The site on this methyltransferase domain-containing protein from Bacillales posed a problem of mixed chemistry. Prolines, leucines and aromatic rings lay among charged side chains and loop backbone, so a binder had to cover greasy surface without leaving polar groups stranded. Every structure and binding effect described here is a computational prediction, not a measurement.

Target sequence: MMVSKKMKNARVIENNSPILSCPICSSDMDLLEYAKLVCLNNHSFDLSKNGYVNLAPQASGTKYDKSLFQARKIVMASGFFDPIISRITENIKVARNGEHSALLLDAGCGEGSHLSAICTRLNNLTGVGIDLAKEGIEAAAKMHPGSIWAVADLAKCPFGSGEFDFIVNILSPANFAEFTRVLKPGGMCLKVVPESGYLQELRTIFYDGKSDQANSADPIERFGAHFEEVETTRLTYQFPLTPELLEPLIRMTPLSWGAGEKKVKEALQTNIRQVTVDLSIISGLNG

The starting design was a 63-residue minibinder: MSELERIYEEAKNFKTDGYYGIITLSELRKMPISSLIRLARYYASIGDKSMALLTLEEIKKQR

Predicted complex (target, then binder):
Amino acid sequence: MMVSKKMKNARVIENNSPILSCPICSSDMDLLEYAKLVCLNNHSFDLSKNGYVNLAPQASGTKYDKSLFQARKIVMASGFFDPIISRITENIKVARNGEHSALLLDAGCGEGSHLSAICTRLNNLTGVGIDLAKEGIEAAAKMHPGSIWAVADLAKCPFGSGEFDFIVNILSPANFAEFTRVLKPGGMCLKVVPESGYLQELRTIFYDGKSDQANSADPIERFGAHFEEVETTRLTYQFPLTPELLEPLIRMTPLSWGAGEKKVKEALQTNIRQVTVDLSIISGLNG
Amino acid sequence: MSELERIYEEAKNFKTDGYYGIITLSELRKMPISSLIRLARYYASIGDKSMALLTLEEIKKQR
Repeated sequence: MMVSKKMKNARVIENNSPILSCPICSSDMDLLEYAKLVCLNNHSFDLSKNGYVNLAPQASGTKYDKSLFQARKIVMASGFFDPIISRITENIKVARNGEHSALLLDAGCGEGSHLSAICTRLNNLTGVGIDLAKEGIEAAAKMHPGSIWAVADLAKCPFGSGEFDFIVNILSPANFAEFTRVLKPGGMCLKVVPESGYLQELRTIFYDGKSDQANSADPIERFGAHFEEVETTRLTYQFPLTPELLEPLIRMTPLSWGAGEKKVKEALQTNIRQVTVDLSIISGLNG
Repeated sequence: MSELERIYEEAKNFKTDGYYGIITLSELRKMPISSLIRLARYYASIGDKSMALLTLEEIKKQR
């Protein structure tokens, strides 16, 4: 039986509605008639045409235009992140110690490809994706039905305490106080941060090859202040770059926004045949 | 209050933070002020406290 994208997403919301908390008043929420979430104080949040919900009503305007989003989608679909996703998936599989059902939050999920890839590879894992970017969540609900997709602010996640087995936070800001609140005791957080070699070929063109380490913040130290049994895995690999991937890759990264138009044109006209992906996965357990 | 002052006041109060790490301090120092303003808006829009404040500091140094 064929099920619409809206209905597929709405069923996941219905089956998991006890985890949801009203972003306005924090009271429990129920899904009514596969159409809207309503809290105990009658705050109401309509499901969209594709079955996502906006739980950040004060957040307005998209930060992404369509061309930026399309560029990110192309890069995500190319397998650019596959080694990172495979390692995250393996870590989750080992930590589950079996095939019991579990909830995975992707905090800062963008257009949803990472969460979808993880959930497709593992049985009995229910995915929940949140991001402030409405166009990303809309795309996620359309392209990756079968998860909870919500526009939400990481500073006040619309979930009860102790609800998730796993959180992934990939190349996105974090709110560790909220992450520790919504994770179960013993739940695992996996955060992906860039390392010094990330996109180095583009950095060379944009910034004349010179770079130093960024600011004084240490993502491992900050993560370790909130989680136990912290482990870090660095993955460095070369990714082949086709002409069709070069422009989307350049367009999707803030690196290009700081470079002048001349440098961006230079990069688009260069014969770069590969790019370096250099990322670390920082994992830890909630106490 | 100017847009940049507004962004600064917002960023001071962000509850989200995380070294995203894509743009280094050396790279920020090489950017024209128009690009830095665009980046400040971006980092504020995603709640990246550290990068928003670092970008605003660089704007202040160039003015």

A script chose the swaps, all in the binder, and each candidate was compared with the working design, the best up to that point.

The first candidate changed glutamate 27 to tyrosine and leucine 39 to glutamine, and was predicted to bind worse. Glu27, in the binder's second helix, had formed a salt bridge with the target's Arg203 and rested against Tyr207. Leu39, in the third helix, had grazed the target's Pro254 and Trp257. No reliable pose emerged, but losing the charge pair and putting an amide beside nonpolar rings were both plausible costs.

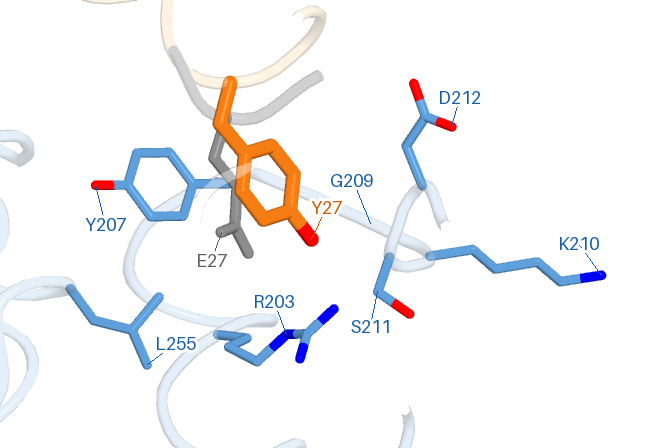
Glutamate 27 to tyrosine near the target's Arg203 and Tyr207, with the old side chain gray, the new one orange and target residues blue. Throughout, dashed lines are the polar contacts of just the one model drawn; the text goes by what most predictions agree on, which may be fewer bonds.

Swapping aspartate 17 to lysine and arginine 38 to glutamate gave a candidate predicted to bind far worse. The binder's loop residue Asp17 had made a backbone hydrogen bond with the target's Ala174 and a salt bridge with Arg222. Arg38, in the third helix, had hydrogen-bonded to the backbone of the target's Trp257. The new pose was uncertain, and either charge reversal could have hurt: lysine would repel an arginine, and glutamate cannot donate to a backbone carbonyl.

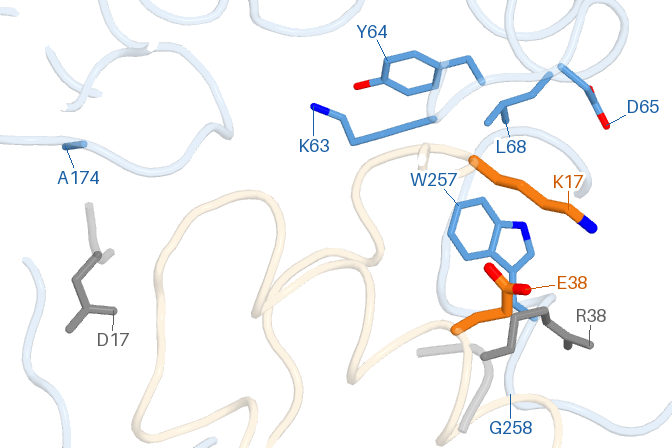
Aspartate 17 to lysine and arginine 38 to glutamate, laid onto the earlier pose, with the target's Ala174 and Trp257.

With methionine 31 to glutamate and serine 45 to leucine, the binder was predicted to bind worse. Its loop residue Met31 had lain against the target's Tyr207 and Gly258, and Ser45, in the third helix, against Lys63. The candidate could not be placed with confidence. A carboxylate may have suited methionine's niche poorly, or leucine may have been too bulky.

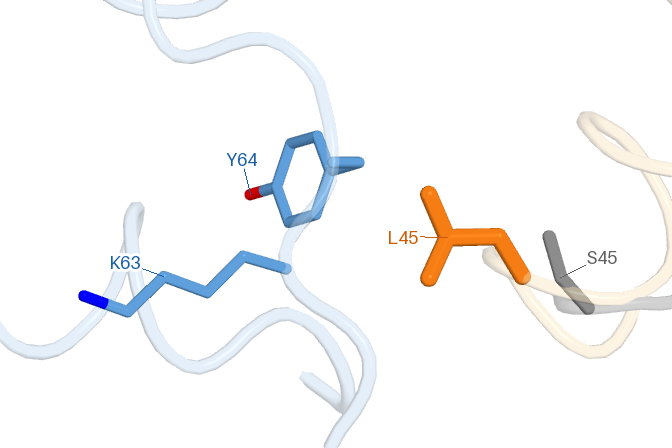
Serine 45 to leucine beside the target's Lys63 and Tyr64.

Next came leucine 25 to lysine and lysine 30 to glutamine, both in the second helix. This pair was predicted to bind better and entered the working design. Position 25 had no lasting target contact in either form. Lys30 had hydrogen-bonded to the backbone of the target's Tyr207 and Lys210, whereas Gln30 bonded to that of Asp208 and still leaned on Tyr207. The binder's Thr16 and Ile22 also picked up the target's Pro173 and Pro194, respectively. A neutral amide may have suited this lysine-bearing loop, though neither swap was tested alone.

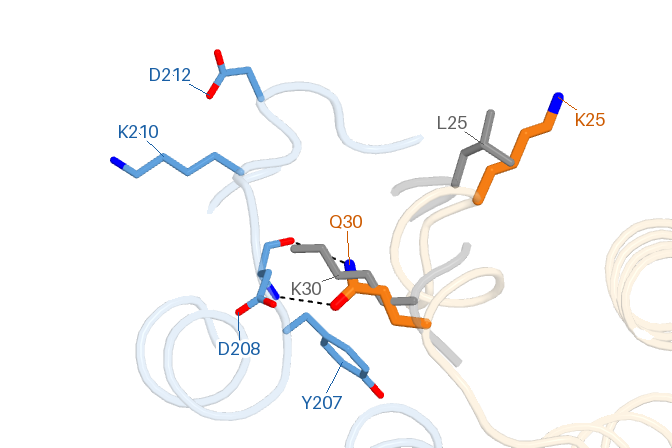
Lysine 30 to glutamine and leucine 25 to lysine, with the target's Tyr207, Asp208 and Lys210.

Lysine 15 to glutamate, paired with serine 35 to glycine, was predicted to bind about the same, and the working design stood. The binder's loop residue 15 kept its contact with the target's Ala155 and its backbone hydrogen bond to Asn175, suggesting that charge mattered little there. In the third helix, Ser35 had sat against the target's Gly258, which glycine only brushed. The binder's Tyr19 gained contact with the target from Leu171 to Pro173, while its Thr16 lost Ala174.

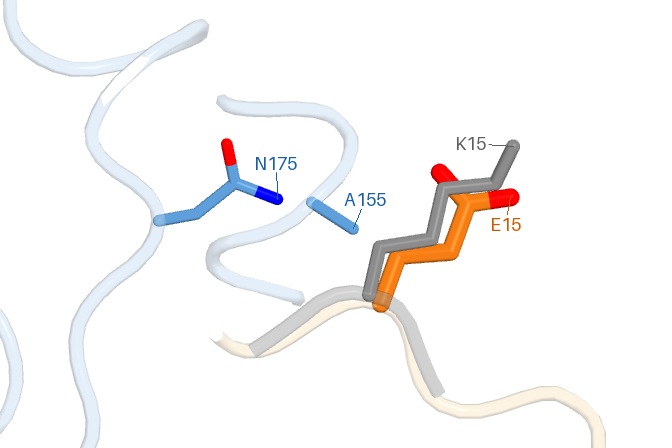
Lysine 15 to glutamate by the target's Ala155 and Asn175.

A candidate carrying serine 45 to glycine and serine 50 to glutamate was predicted to bind far worse. Ser45 had by then been resting on the target's Thr62, while Ser50, in the fourth helix, had no steady partner. With no trustworthy pose for the candidate, the contacts did not explain so large a drop.

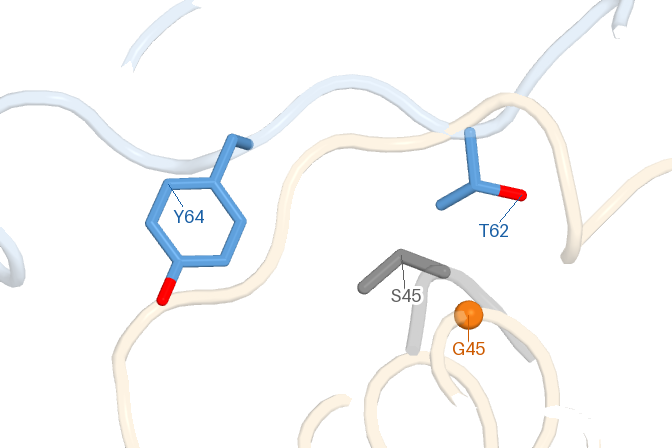
Serine 45 to glycine, laid onto the earlier pose, near the target's Thr62 and Tyr64.

When lysine 15 to tyrosine was combined with isoleucine 23 to phenylalanine, the result was predicted to bind worse. Tyr15 lost lysine's hold on the target's Ala155 and Asn175. Phe23, in a binder loop, still met the target's Pro254 and Leu255, as isoleucine had. However, the binder's Thr16 came away from Pro173 and Ala174, and its Tyr42 from Pro254, suggesting that one or both new rings disturbed the neighboring fit.

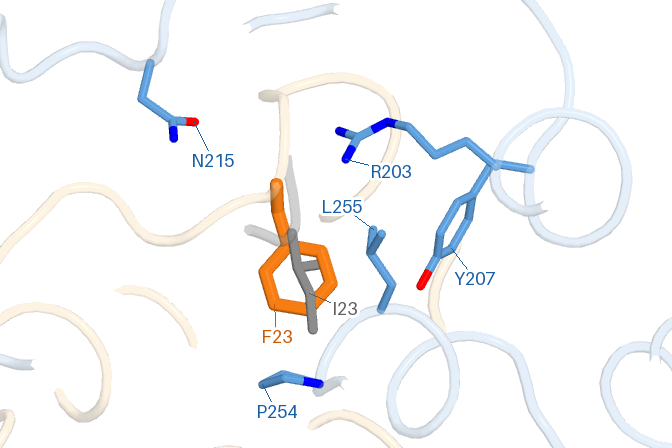
Isoleucine 23 to phenylalanine with the target's Pro254 and Leu255.

Isoleucine 23 to valine, together with serine 35 to glycine, was predicted to bind better, and both swaps were carried forward. Valine kept the contacts with the target's Pro254 and Leu255, Gly35 only skimmed Trp257 and Gly258, and the binder's Arg38 regained its hydrogen bond to the Trp257 backbone. Smaller side chains perhaps let the surfaces settle together. Gly35 had brought no net gain alongside Glu15, which pointed toward valine without isolating it.

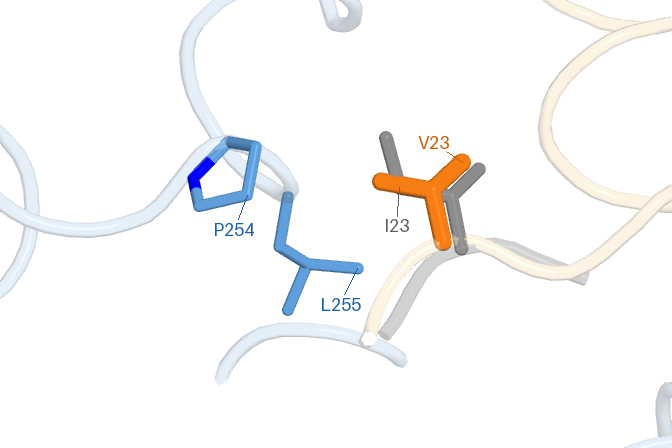
Isoleucine 23 to valine against the target's Pro254 and Leu255.

The swaps tyrosine 19 to phenylalanine and arginine 38 to histidine left a binder predicted to bind far worse. Its loop residue Tyr19 had only lightly touched the target's Lys191 and Pro219, while Arg38 had bonded to the Trp257 backbone. No dependable pose was found. The missing hydroxyl could have mattered, as could histidine's shorter reach and largely neutral ring.

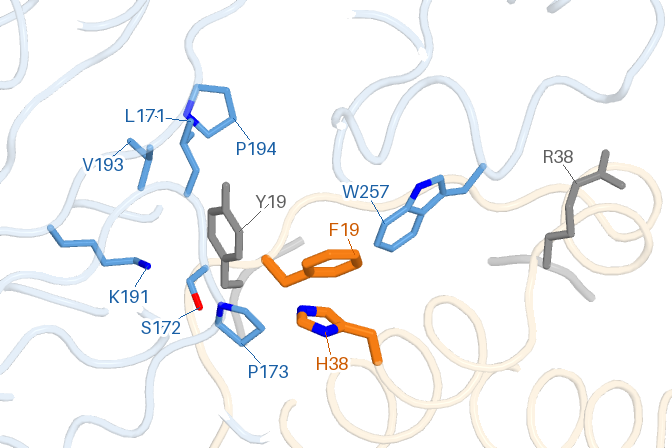
Tyrosine 19 to phenylalanine and arginine 38 to histidine, with target residues including Lys191 and Trp257.

Changing isoleucine 22 to leucine and aspartate 48 to threonine, both in loops, produced a candidate predicted to bind worse. Leu22 kept the target's Tyr198, Pro254 and Leu255 and the backbone hydrogen bond to Arg203, but lost Pro194. Thr48 scarcely reached the target's Pro173, on which aspartate had rested. The binder's Asp17 recovered its salt bridge with Arg222, apparently too little to offset the looser packing.

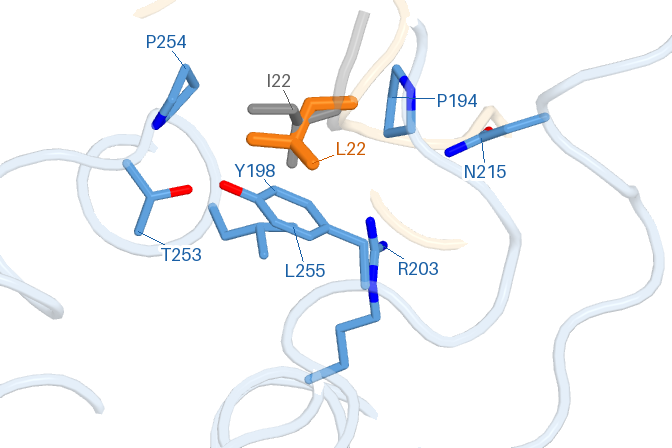
Isoleucine 22 to leucine among the target's Pro194, Tyr198, Arg203 and Leu255.

Arginine 38 to lysine was then tried with serine 45 to glycine. The candidate was predicted to bind better and became the working design. Lys38 gave up arginine's hydrogen bond and merely grazed the target's Trp257. Position 45 stayed marginal, trading faint contact with the target's Leu132 and Ala133 for Thr62 and Leu132. These contacts did not explain the gain. They did show that the arginine's bond was dispensable here, and the result cast suspicion on Glu50 in the earlier Gly45 candidate, although the background had changed.

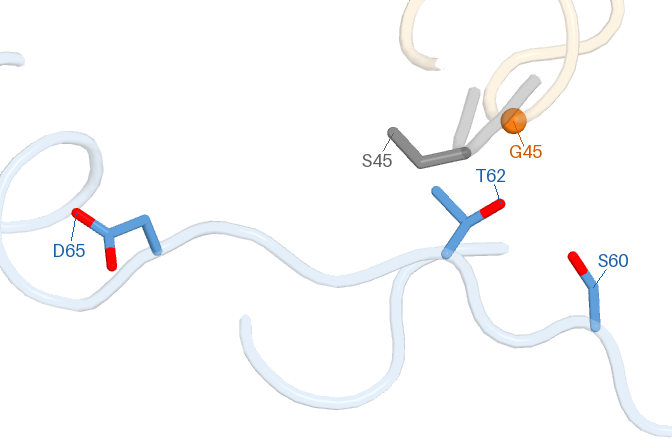
Serine 45 to glycine near the target's Ser60, Thr62 and Asp65.

Tyrosine 20 to serine plus arginine 63 to serine was predicted to bind worse. Neither original loop residue had held steady contact with the target, and Ser63 made none either. Ser20 reached the target's Val193 and the binder's Thr16 gained Pro173, but Thr16 lost Ala155 and the binder's Tyr19 lost Phe176 and Arg222. Tyr20 may have helped shape the loop that presented those neighbors.

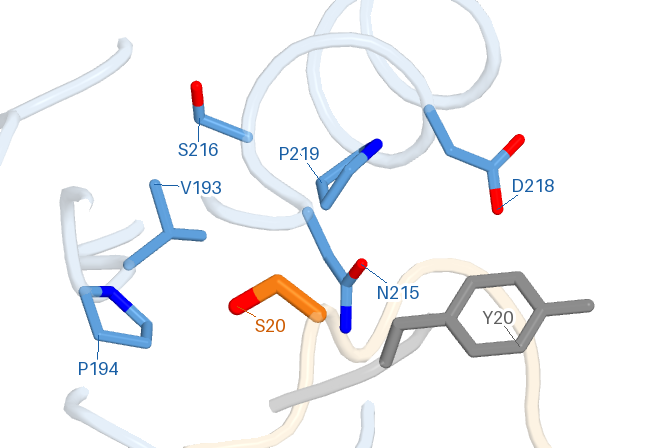
Tyrosine 20 to serine with the target's Val193, Pro194 and Pro219.

Another candidate took lysine 15 to serine and glycine 35 to methionine, and was predicted to bind far worse. It adopted a different pose. Ser15 left the target's Ala155 and Asn175 for Phe176 and a backbone hydrogen bond with Ala174. Met35 pressed against the target's Leu68 and Trp257, where glycine had hardly touched Trp257 and Gly258. Methionine's bulk may have displaced the binder, or serine may have been too short to hold the loop in place.

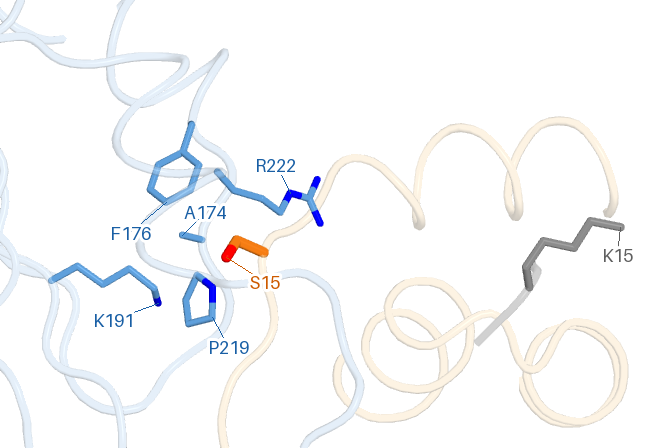
Lysine 15 to serine, with the old binder laid onto the new pose, near the target's Ala174 and Phe176.

With glutamate 27 to aspartate and proline 32 to arginine, the design was predicted to bind far worse, and its pose was unresolved. Aspartate kept the charge but, one carbon shorter, may not have reached the target's Arg203 and Tyr207 as glutamate had. Pro32 had only brushed the target's Gly258 and Ala259, yet its ring could have been stiffening the binder's loop.

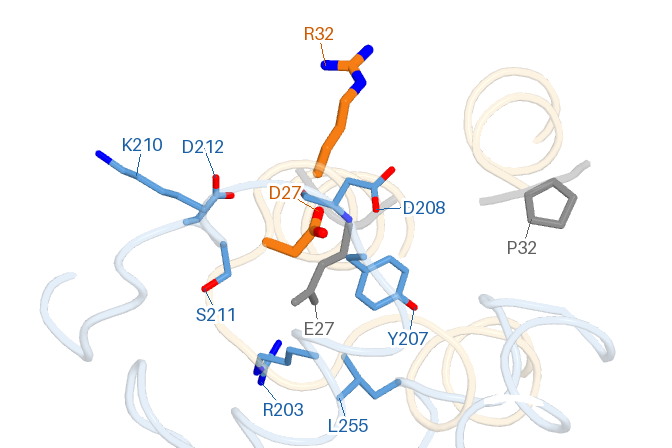
Glutamate 27 to aspartate and proline 32 to arginine, laid onto the earlier pose, with the target's Arg203 and Tyr207.

The best design overall carried Val23, Lys25, Gln30, Gly35, Lys38 and Gly45. It had a confident modelled interface and was predicted to bind far better than the start.

Final sequence: MSELERIYEEAKNFKTDGYYGIVTKSELRQMPISGLIKLARYYAGIGDKSMALLTLEEIKKQR

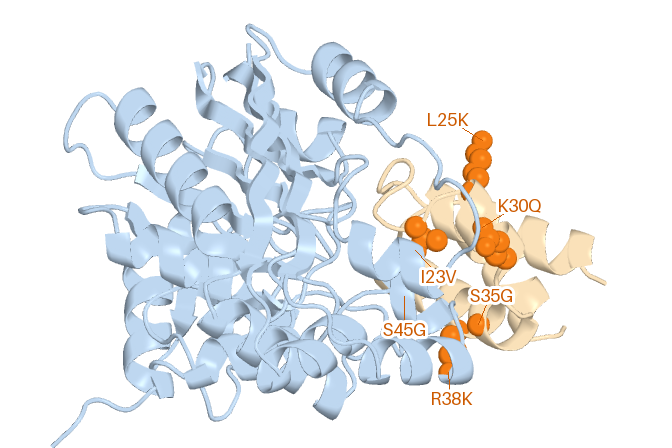
The whole final complex, with the target pale blue, the binder pale orange and side chains that differ from the start as orange spheres.

Because the swaps came in pairs, preferences at single positions remained inferences. The predictions favored compact, branched hydrophobes at the binder's Ile22 and Val23, which between them covered the target's Pro194, Tyr198, Pro254 and Leu255. The binder's Leu39 and Tyr42 supplied nonpolar surface for Pro254 and Trp257, its Met31 for Tyr207 and Gly258, and its Ile46 for Pro173. On the polar side, the predictions favored a full-length glutamate at binder position 27 for the target's Arg203 and an amide at 30 for the Asp208 backbone. They also favored keeping the binder's loop from 15 to 20, where backbone hydrogen bonds held the target's Ala174 and Asn175, Thr16 and Tyr19 added packing, and position 15 accepted a long, flexible side chain of either charge.

Glycine suited binder positions 35 and 45 in the best model, and a long basic side chain suited 38. The predictions argued for avoiding bulk at 23, 35 and 45, aromatic rings at 15 and 27, charge reversal at 17 or 38, and the casual removal of Tyr20 or Pro32, which had little target contact but may have shaped the binding loops.